Editing a nanobody against a bacterial TlpA family protein

The starting design was a 116-residue nanobody (VHH) that found no well-defined position on its target, a bacterial protein disulfide reductase of the TlpA family. All structures and binding outcomes here were computed, not measured.

Target sequence: MSLWQGFRSSLMAKRLFLLVSFCLACQLMAKPAPQFQGETLDGKRVSLKQSLRPGRSLILCFWASWCTPCLQELKEVSSRLKSDPTLPLDMLAINVDTSETASDVGPTLKLYGFDFPVVMDQKHTIFSKYQGAKSLPFSALISPTGEISKTFSGFDEQMFEEVKKHLTPNT

Starting nanobody: EVQLVESGGGLVQAGGSLGLSCSASGLEIDSSADGWYRQAPGKQREFVARIASYGSTKYADTVKGRFTISRDNAKNTVYLQMNSLKPEDTAVYYCSSFDLELRFYWGQGTLVTVSS

Modelled complex:
């Protein structure tokens, strides 16, 4: 009877719709990167939104001037970006020095020849927004559409190879 | 558990020298900001010196040229060499450090007394 086929087809369609909706919801639960506004060391206002360029990922590197493994990571990331300008990846460093050490930030950047953008986060209002950001170094790879693709905790010499796996093609 | 233990405080005559040390346990001083602060009677605690992870040093203007901060990573120890001491250097001297979890630590302090 067509009623039996219609009922089974309708029930099958409802189950398929629920499964498709569940899969879409899982995909849409990709973690949007927390929004922030801050100032660079030289006083320019920046935001996460302004730091994202079309078709390019953004790596946020949380660091302090006294953090040796942070400086190693910043050097690695900066060096890789300079050596391969075709990578669809931009860099933004978030400095978490408090008032006790903030005066060392500028001299440290000069000593290492770092020229990437640095946002000051003395009160840790940015650092505290990122899930898993408990200790330094911490980095978050942000997709061109503003979702967190990957986070990195602690120094890891394999970090940049893992970053490259998550880069999207230019669009 | 992080501990900072100062030693080397004592009585010294004006113009003399004294070396302070701060032994750290539970953190790596080469990965931290290490410093010395002091508190004279009736005054607020003030910055004396700091050594950063890259080895750069900073001093309060009142101690520049007389005090030297250094560190021995193998011993996990921070030092403050104090030369040409003055009566106004009399204070309790505190070791300080930041760890990689952004926690700030103080030692218990060591008394330095500079007599005329």

Residues are numbered sequentially along each chain, not by an antibody scheme. Each design was made from the best one so far, called the parent sequence, and compared with it.

With S53R introduced in CDR2, the predicted affinity of the binder for the target fell. A small hydroxyl side chain had become a long, positively charged one, but neither version had a reliable pose, so no contacts could explain the drop. The starting design remained the parent sequence.

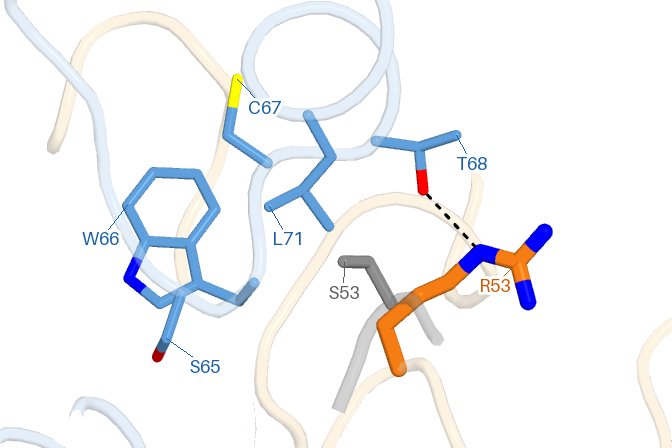
Binder edit S53R near target S65, W66, C67, T68 and L71, with the old side chain in gray, the new one in orange and target residues in blue. These views use one predicted model apiece and draw its polar contacts as dashes; some don't hold up in repeat predictions, and the text doesn't count them.

For the F98L variant, edited in CDR3, binding was expected to be stronger than that of the parent sequence. The nanobody now settled into a defined pose, with L98 resting against W66, a loop tryptophan of the target. Leucine is hydrophobic like phenylalanine but smaller, and may have fitted more easily beside the large indole ring. F98L was carried forward.

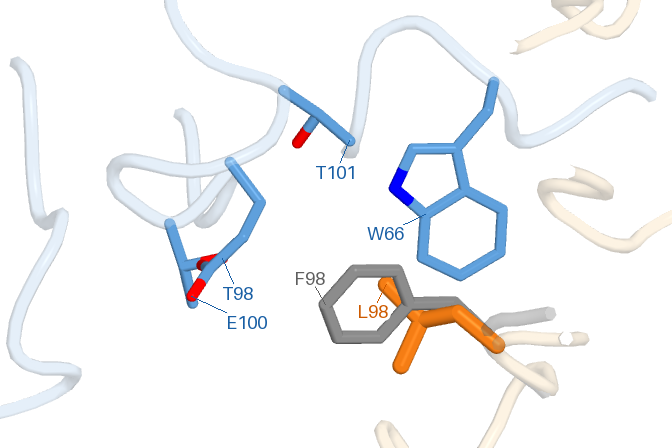
Binder edit F98L with target W66, T98, E100 and T101.

E28D, in CDR1, left the modelled hold on the target about as it was. Neither the glutamate nor the shorter aspartate made lasting contact with the target, so the edit kept the same charge at a position outside the interface. It was not kept.

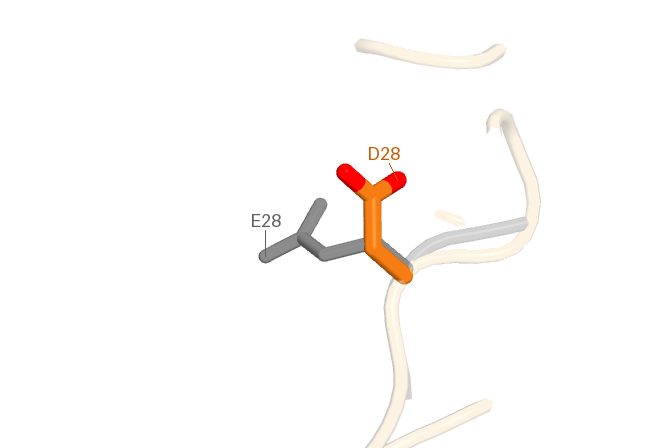
Binder edit E28D, with no target residue near enough to draw.

S56R, in CDR2, was predicted to make little difference to binding. The serine had no consistent partner, whereas the longer arginine reached target P107. That added contact apparently counted for little, and the parent sequence stayed unchanged.

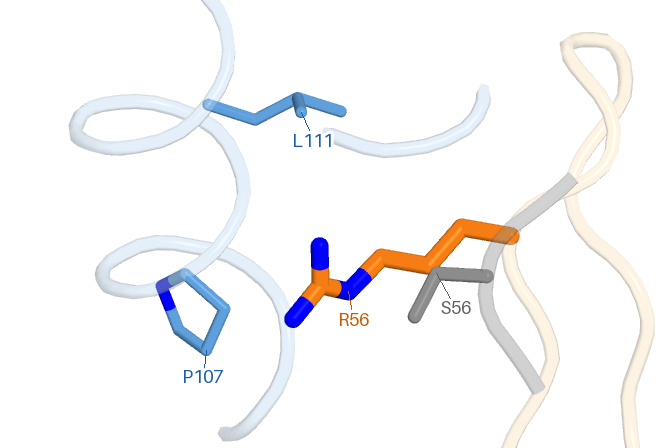
Binder edit S56R with target P107 and L111.

With A33L introduced in CDR1, the computed affinity fell sharply. The alanine had sat against target W66, and with leucine the binder no longer had a dependable pose. In this parent sequence there may have been room beside the tryptophan for a methyl group but not for a larger, branched side chain. The edit was dropped.

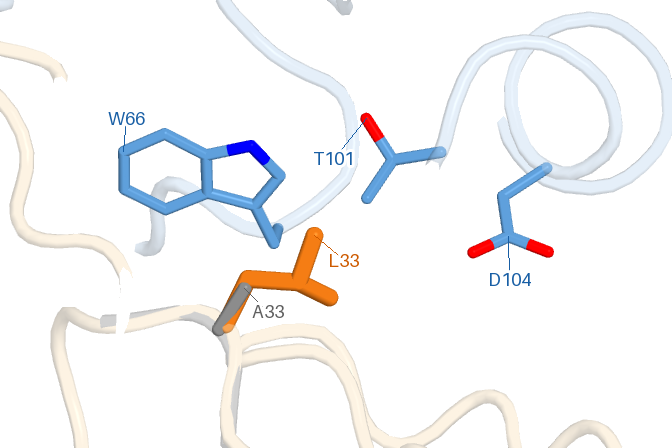
Binder edit A33L, laid onto the earlier design's pose, with target W66, T101 and D104.

For the R50I variant, in CDR2, binding was expected to be far weaker than the parent sequence's. Binder R50 had formed a salt bridge with target D104, hydrogen-bonded to the backbone of target E100 and lain against target T101. Isoleucine offers neither a charge nor side-chain hydrogen bonds to this acidic patch, which probably explains why the variant had no settled placement. R50 stayed.

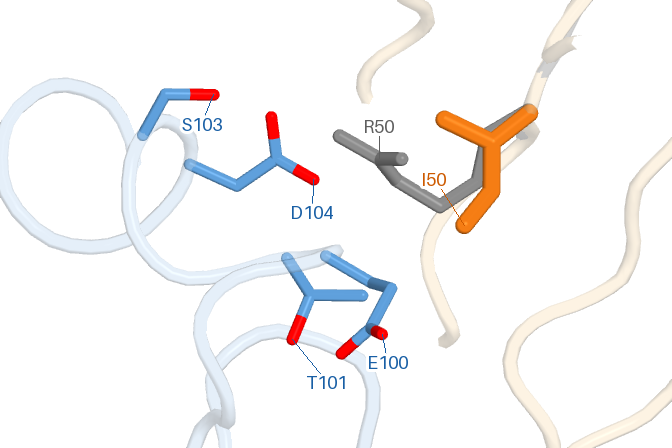
Binder edit R50I, laid onto the earlier design's pose, with target E100, T101, S103 and D104.

Y54Q and S56R, made together in CDR2, left the predicted hold tighter than that of the parent sequence. Binder Y54 had hydrogen-bonded to target T108 and leaned on target Y112. Q54 instead lay against target T68 and hydrogen-bonded to it through both backbone and side chain, while binder R56 supplied a hydrogen bond to target T108. A flexible amide seemed well suited to the threonine hydroxyl. Since S56R alone had changed little, the gain probably came from Y54Q or from the pairing. Both edits were carried forward.

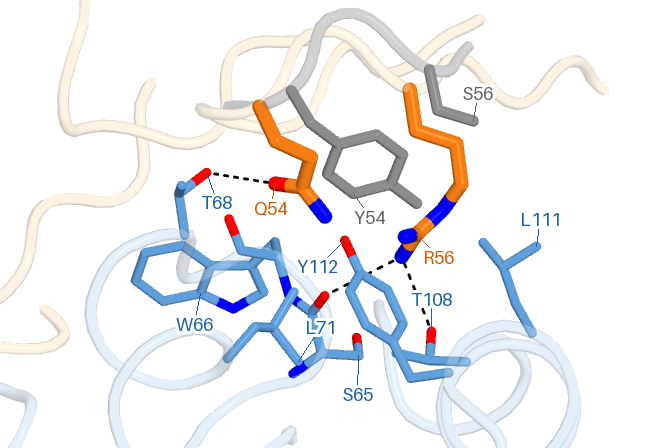
Binder edits Y54Q and S56R, with the old binder laid onto the new pose, near target W66, T68, L71, T108 and Y112.

A33L, tried on this updated parent sequence, was predicted to make the nanobody bind much worse. Once more, replacing the alanine that touched target W66 left the binder without a defined pose. The CDR2 edits had apparently not helped it accommodate leucine, and the design was set aside.

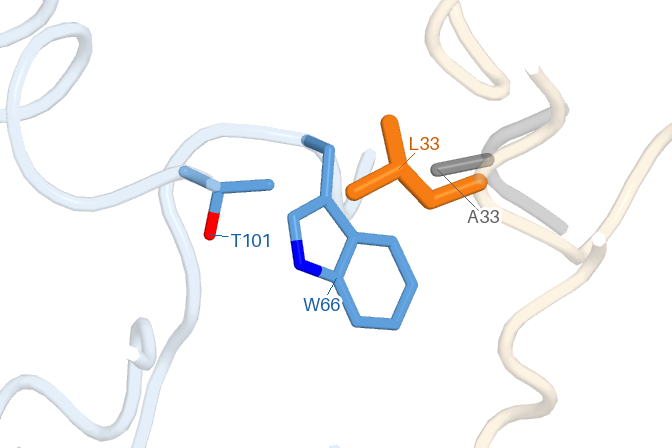
Binder edit A33L, laid onto the earlier design's pose, with target W66 and T101.

With F104R introduced in CDR3, the predicted affinity rose. The phenylalanine had placed a nonpolar ring against target E100, and the arginine formed a salt bridge with it, plausibly a better match for a carboxylate. Elsewhere, binder Y37 came into contact with target E100 and binder L100 with target P69, while binder L102 lost touch with target H124. F104R joined the parent sequence.

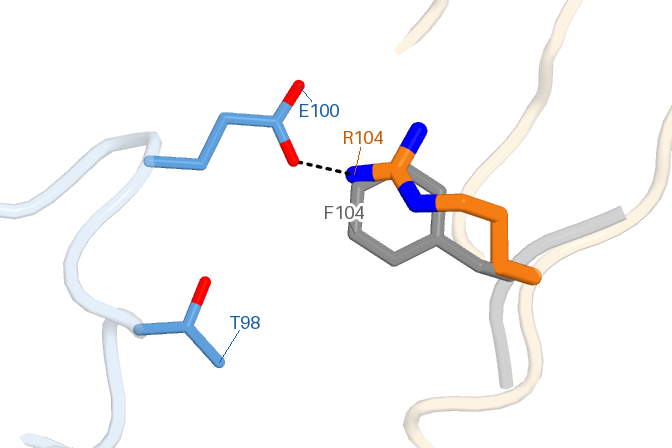
Binder edit F104R with target T98 and E100.

For the variant with E101S and L102D, both in CDR3, binding was expected to be far weaker. Binder E101 had rested on target S135, and binder L102 had nestled among target W66, V96, F127 and L136. After the edits, no reliable pose remained. Putting a charged aspartate into that hydrophobic cluster was a likely cause, although this design could not separate the two edits. Neither was kept.

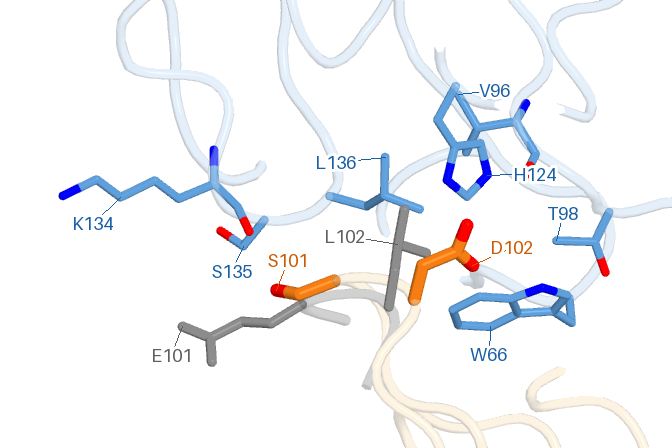
Binder edits E101S and L102D, laid onto the earlier design's pose, with target W66, V96, S135 and L136 among the residues drawn.

A33L, made on the parent sequence that now carried F104R, left the modelled hold tighter. The leucine lay against target W66, as the alanine had, and could offer the ring more nonpolar surface. The contacts at this position did not explain the reversal. F104R was the only sequence difference since the previous attempt, so it may have steadied or adjusted the pose enough to admit the larger side chain. This time A33L was carried forward.

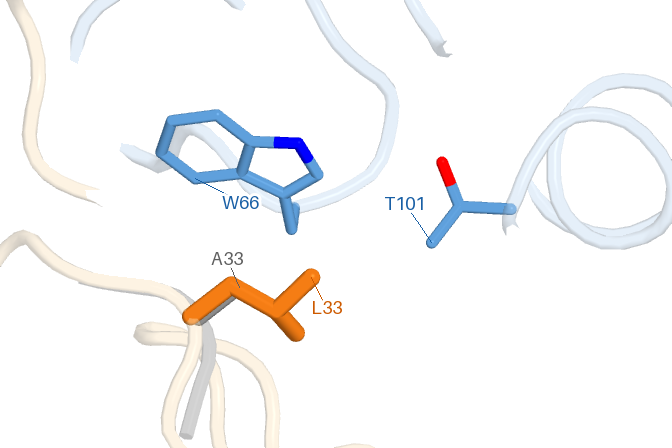
Binder edit A33L with target W66 and T101.

R56N was predicted to make the nanobody bind about as well as the parent sequence. By this stage the CDR2 arginine only grazed target P107 and T108, and the shorter, neutral asparagine made no persistent contact. There seemed to be little to lose at this edge of the interface. R56 stayed.

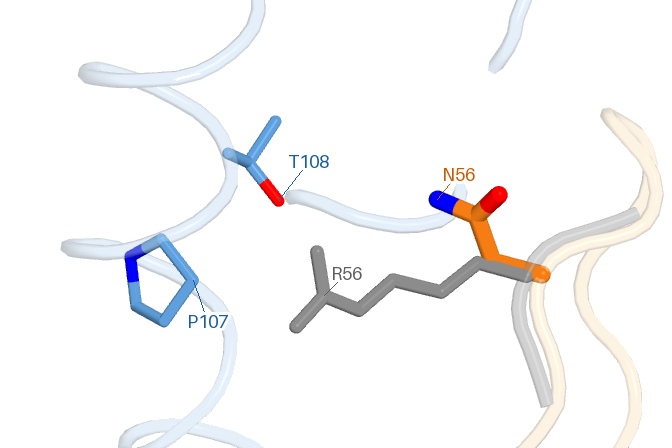
Binder edit R56N with target P107 and T108.

With A52P introduced in CDR2, the computed affinity fell. Both alanine and proline touched target W66, but nearby binder Q54 changed partners. It lost its hydrogen bond to the backbone of target S65, and gained contacts with target T68 and L71 and a hydrogen bond to target Y112. These exchanges did not clearly account for the decline, though proline's ring may have constrained the loop unfavorably here. A52 was retained.

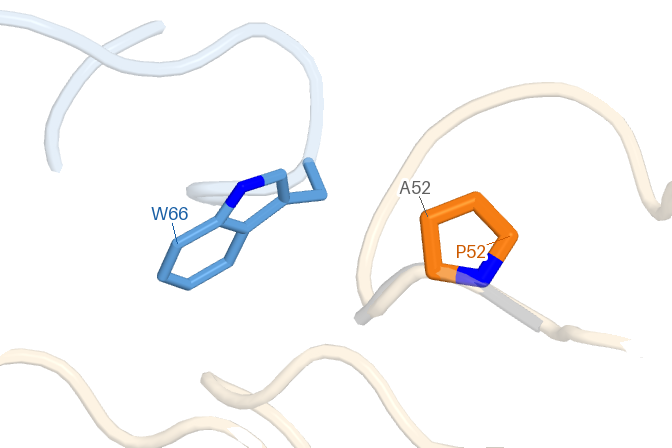
Binder edit A52P with target W66.

For the R50W variant, binding was expected to be much weaker than the parent sequence's. The arginine's salt bridge to target D104 and its contact with target T101 disappeared, the pose shifted, and the new tryptophan only brushed target W66. An aliphatic and an aromatic replacement had now both fared badly, suggesting that this position depended on arginine's charge and reach, for which bulk was no substitute. The edit was discarded.

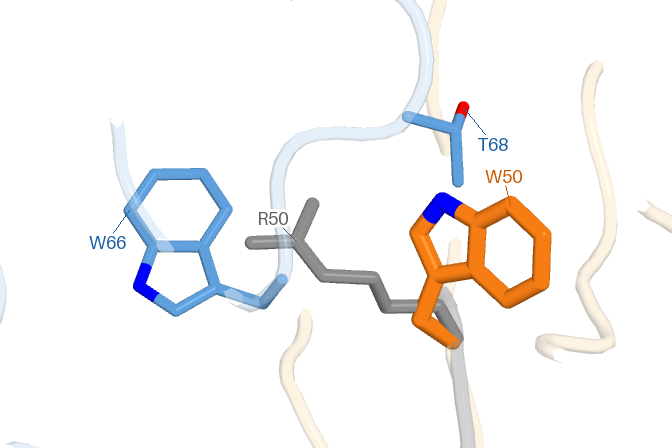
Binder edit R50W, with the old binder laid onto the new pose, near target W66 and T68.

D99A, in CDR3, left the predicted hold essentially as it was. Aspartate and alanine each made only glancing contact with target W66, so the charge appeared dispensable. Binder L100 gained a contact with target L136, while binder E101 lost its contact with target S135. The parent sequence was unchanged.

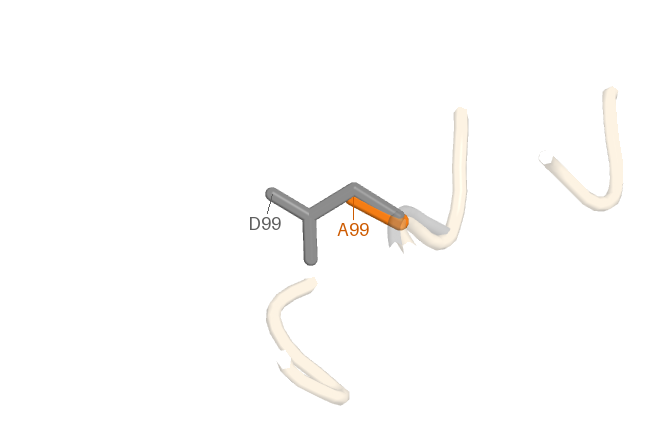
Binder edit D99A, with no target residue near enough to draw.

S53N in CDR2 and L100I in CDR3 were together predicted to make the nanobody bind worse. Binder S53 had hydrogen-bonded to the backbone of target W66 and T68 and to the T68 side chain, whereas N53 simply lay against those residues. Binder Q54 also lost its backbone hydrogen bond to target T68. Binder I100 preserved the backbone-to-backbone hydrogen bond with target L136 but lacked leucine's contacts with target C67 and P69, perhaps because isoleucine branches closer to the main chain. Either edit could have been responsible, and neither was kept.

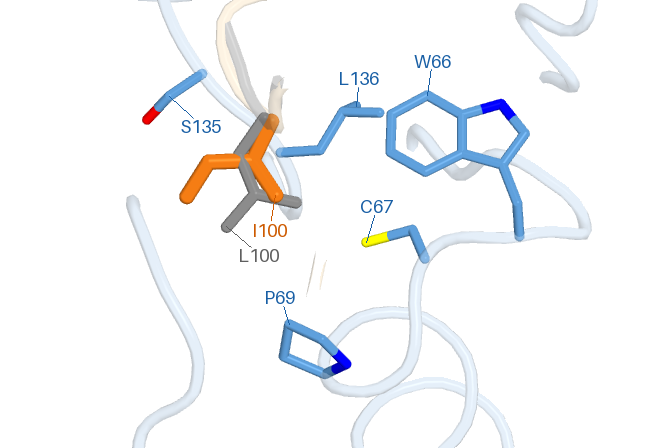
Binder edit L100I with target W66, C67, P69, S135 and L136.

With S53P introduced, the predicted affinity rose. Proline gave up the serine's hydrogen bonds to target W66 and T68 and pressed against W66 instead. Next to it, binder Q54 lost its bond to the backbone of target S65 and its own backbone bond to target T68, but its side chain gained hydrogen bonds to T68 and the W66 backbone, along with a contact with target L71. Proline may have stiffened CDR2 in a shape that suited this surface, in contrast to its effect one position earlier. S53P was carried forward.

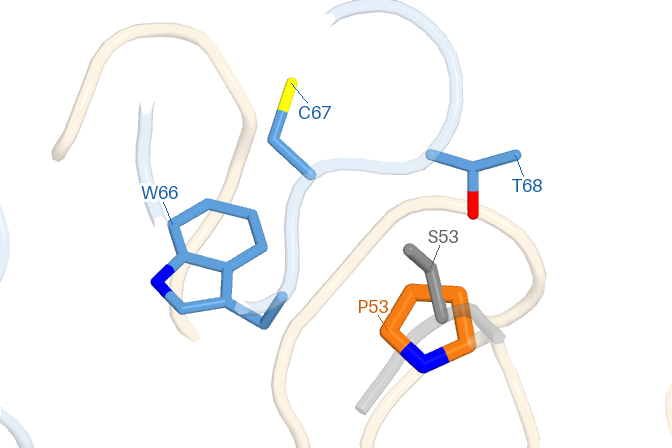
Binder edit S53P with target W66, C67 and T68.

For the L102N variant, binding was expected to be far weaker than that of the parent sequence. The CDR3 leucine had contacted target W66, V96, F127 and L136, while the asparagine touched only target K134. Asparagine is close to leucine in size and uncharged, so the loss pointed to a need for nonpolar character, consistent with the earlier design containing L102D. L102 was retained.

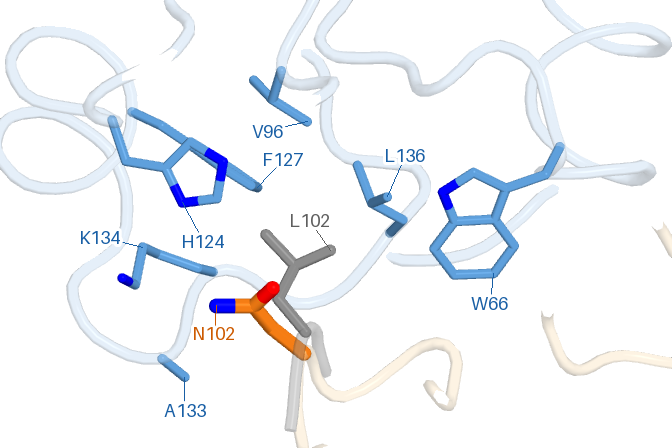
Binder edit L102N with target W66, V96, F127, K134 and L136 among the residues drawn.

The best design overall carried A33L, S53P, Y54Q, S56R, F98L and F104R. It was predicted to bind far better than the starting design, and its interface was modelled with confidence.

Final nanobody: EVQLVESGGGLVQAGGSLGLSCSASGLEIDSSLDGWYRQAPGKQREFVARIAPQGRTKYADTVKGRFTISRDNAKNTVYLQMNSLKPEDTAVYYCSSLDLELRRYWGQGTLVTVSS

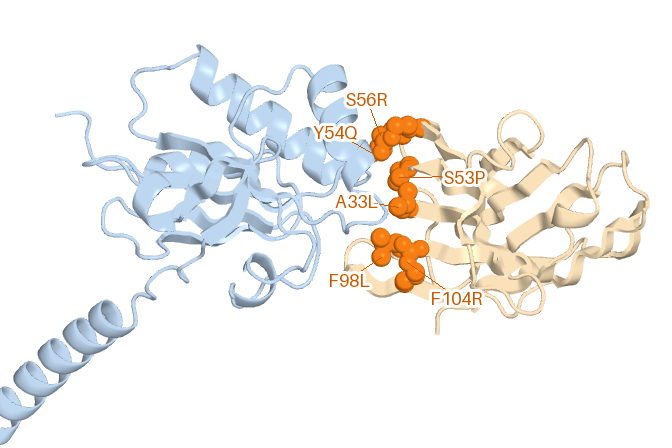
The whole final complex, with the target in pale blue, the binder in pale orange and the side chains that differ from the start as orange spheres.

Taken together, the predictions favored a binder that surrounded target W66 with small or medium-sized nonpolar side chains, here L33, A52, P53, L98, L100 and L102. Binder L102 also reached target V96, F127 and L136, and binder L100 touched target C67 while pairing its backbone with that of target L136.

Beside this hydrophobic core, the predictions favored positive charge facing the target's acidic residues, with binder R50 bridging to target D104 and binder R104 to target E100. The preferred CDR2 had a glutamine at position 54, hydrogen-bonding to target T68 and the W66 backbone. Binder Y37, in the framework, and binder K58 added hydrogen bonds to target E100 and S103 respectively, though neither was tested by an edit. The edits made singly at binder positions 28, 56 and 99 mattered little.

The predictions argued against a hydrophobic replacement for binder R50, a polar residue at position 102 and a proline at position 52. They favored leucine at position 33 only once binder R104 was present, so added bulk beside target W66 was best judged together with the rest of the interface.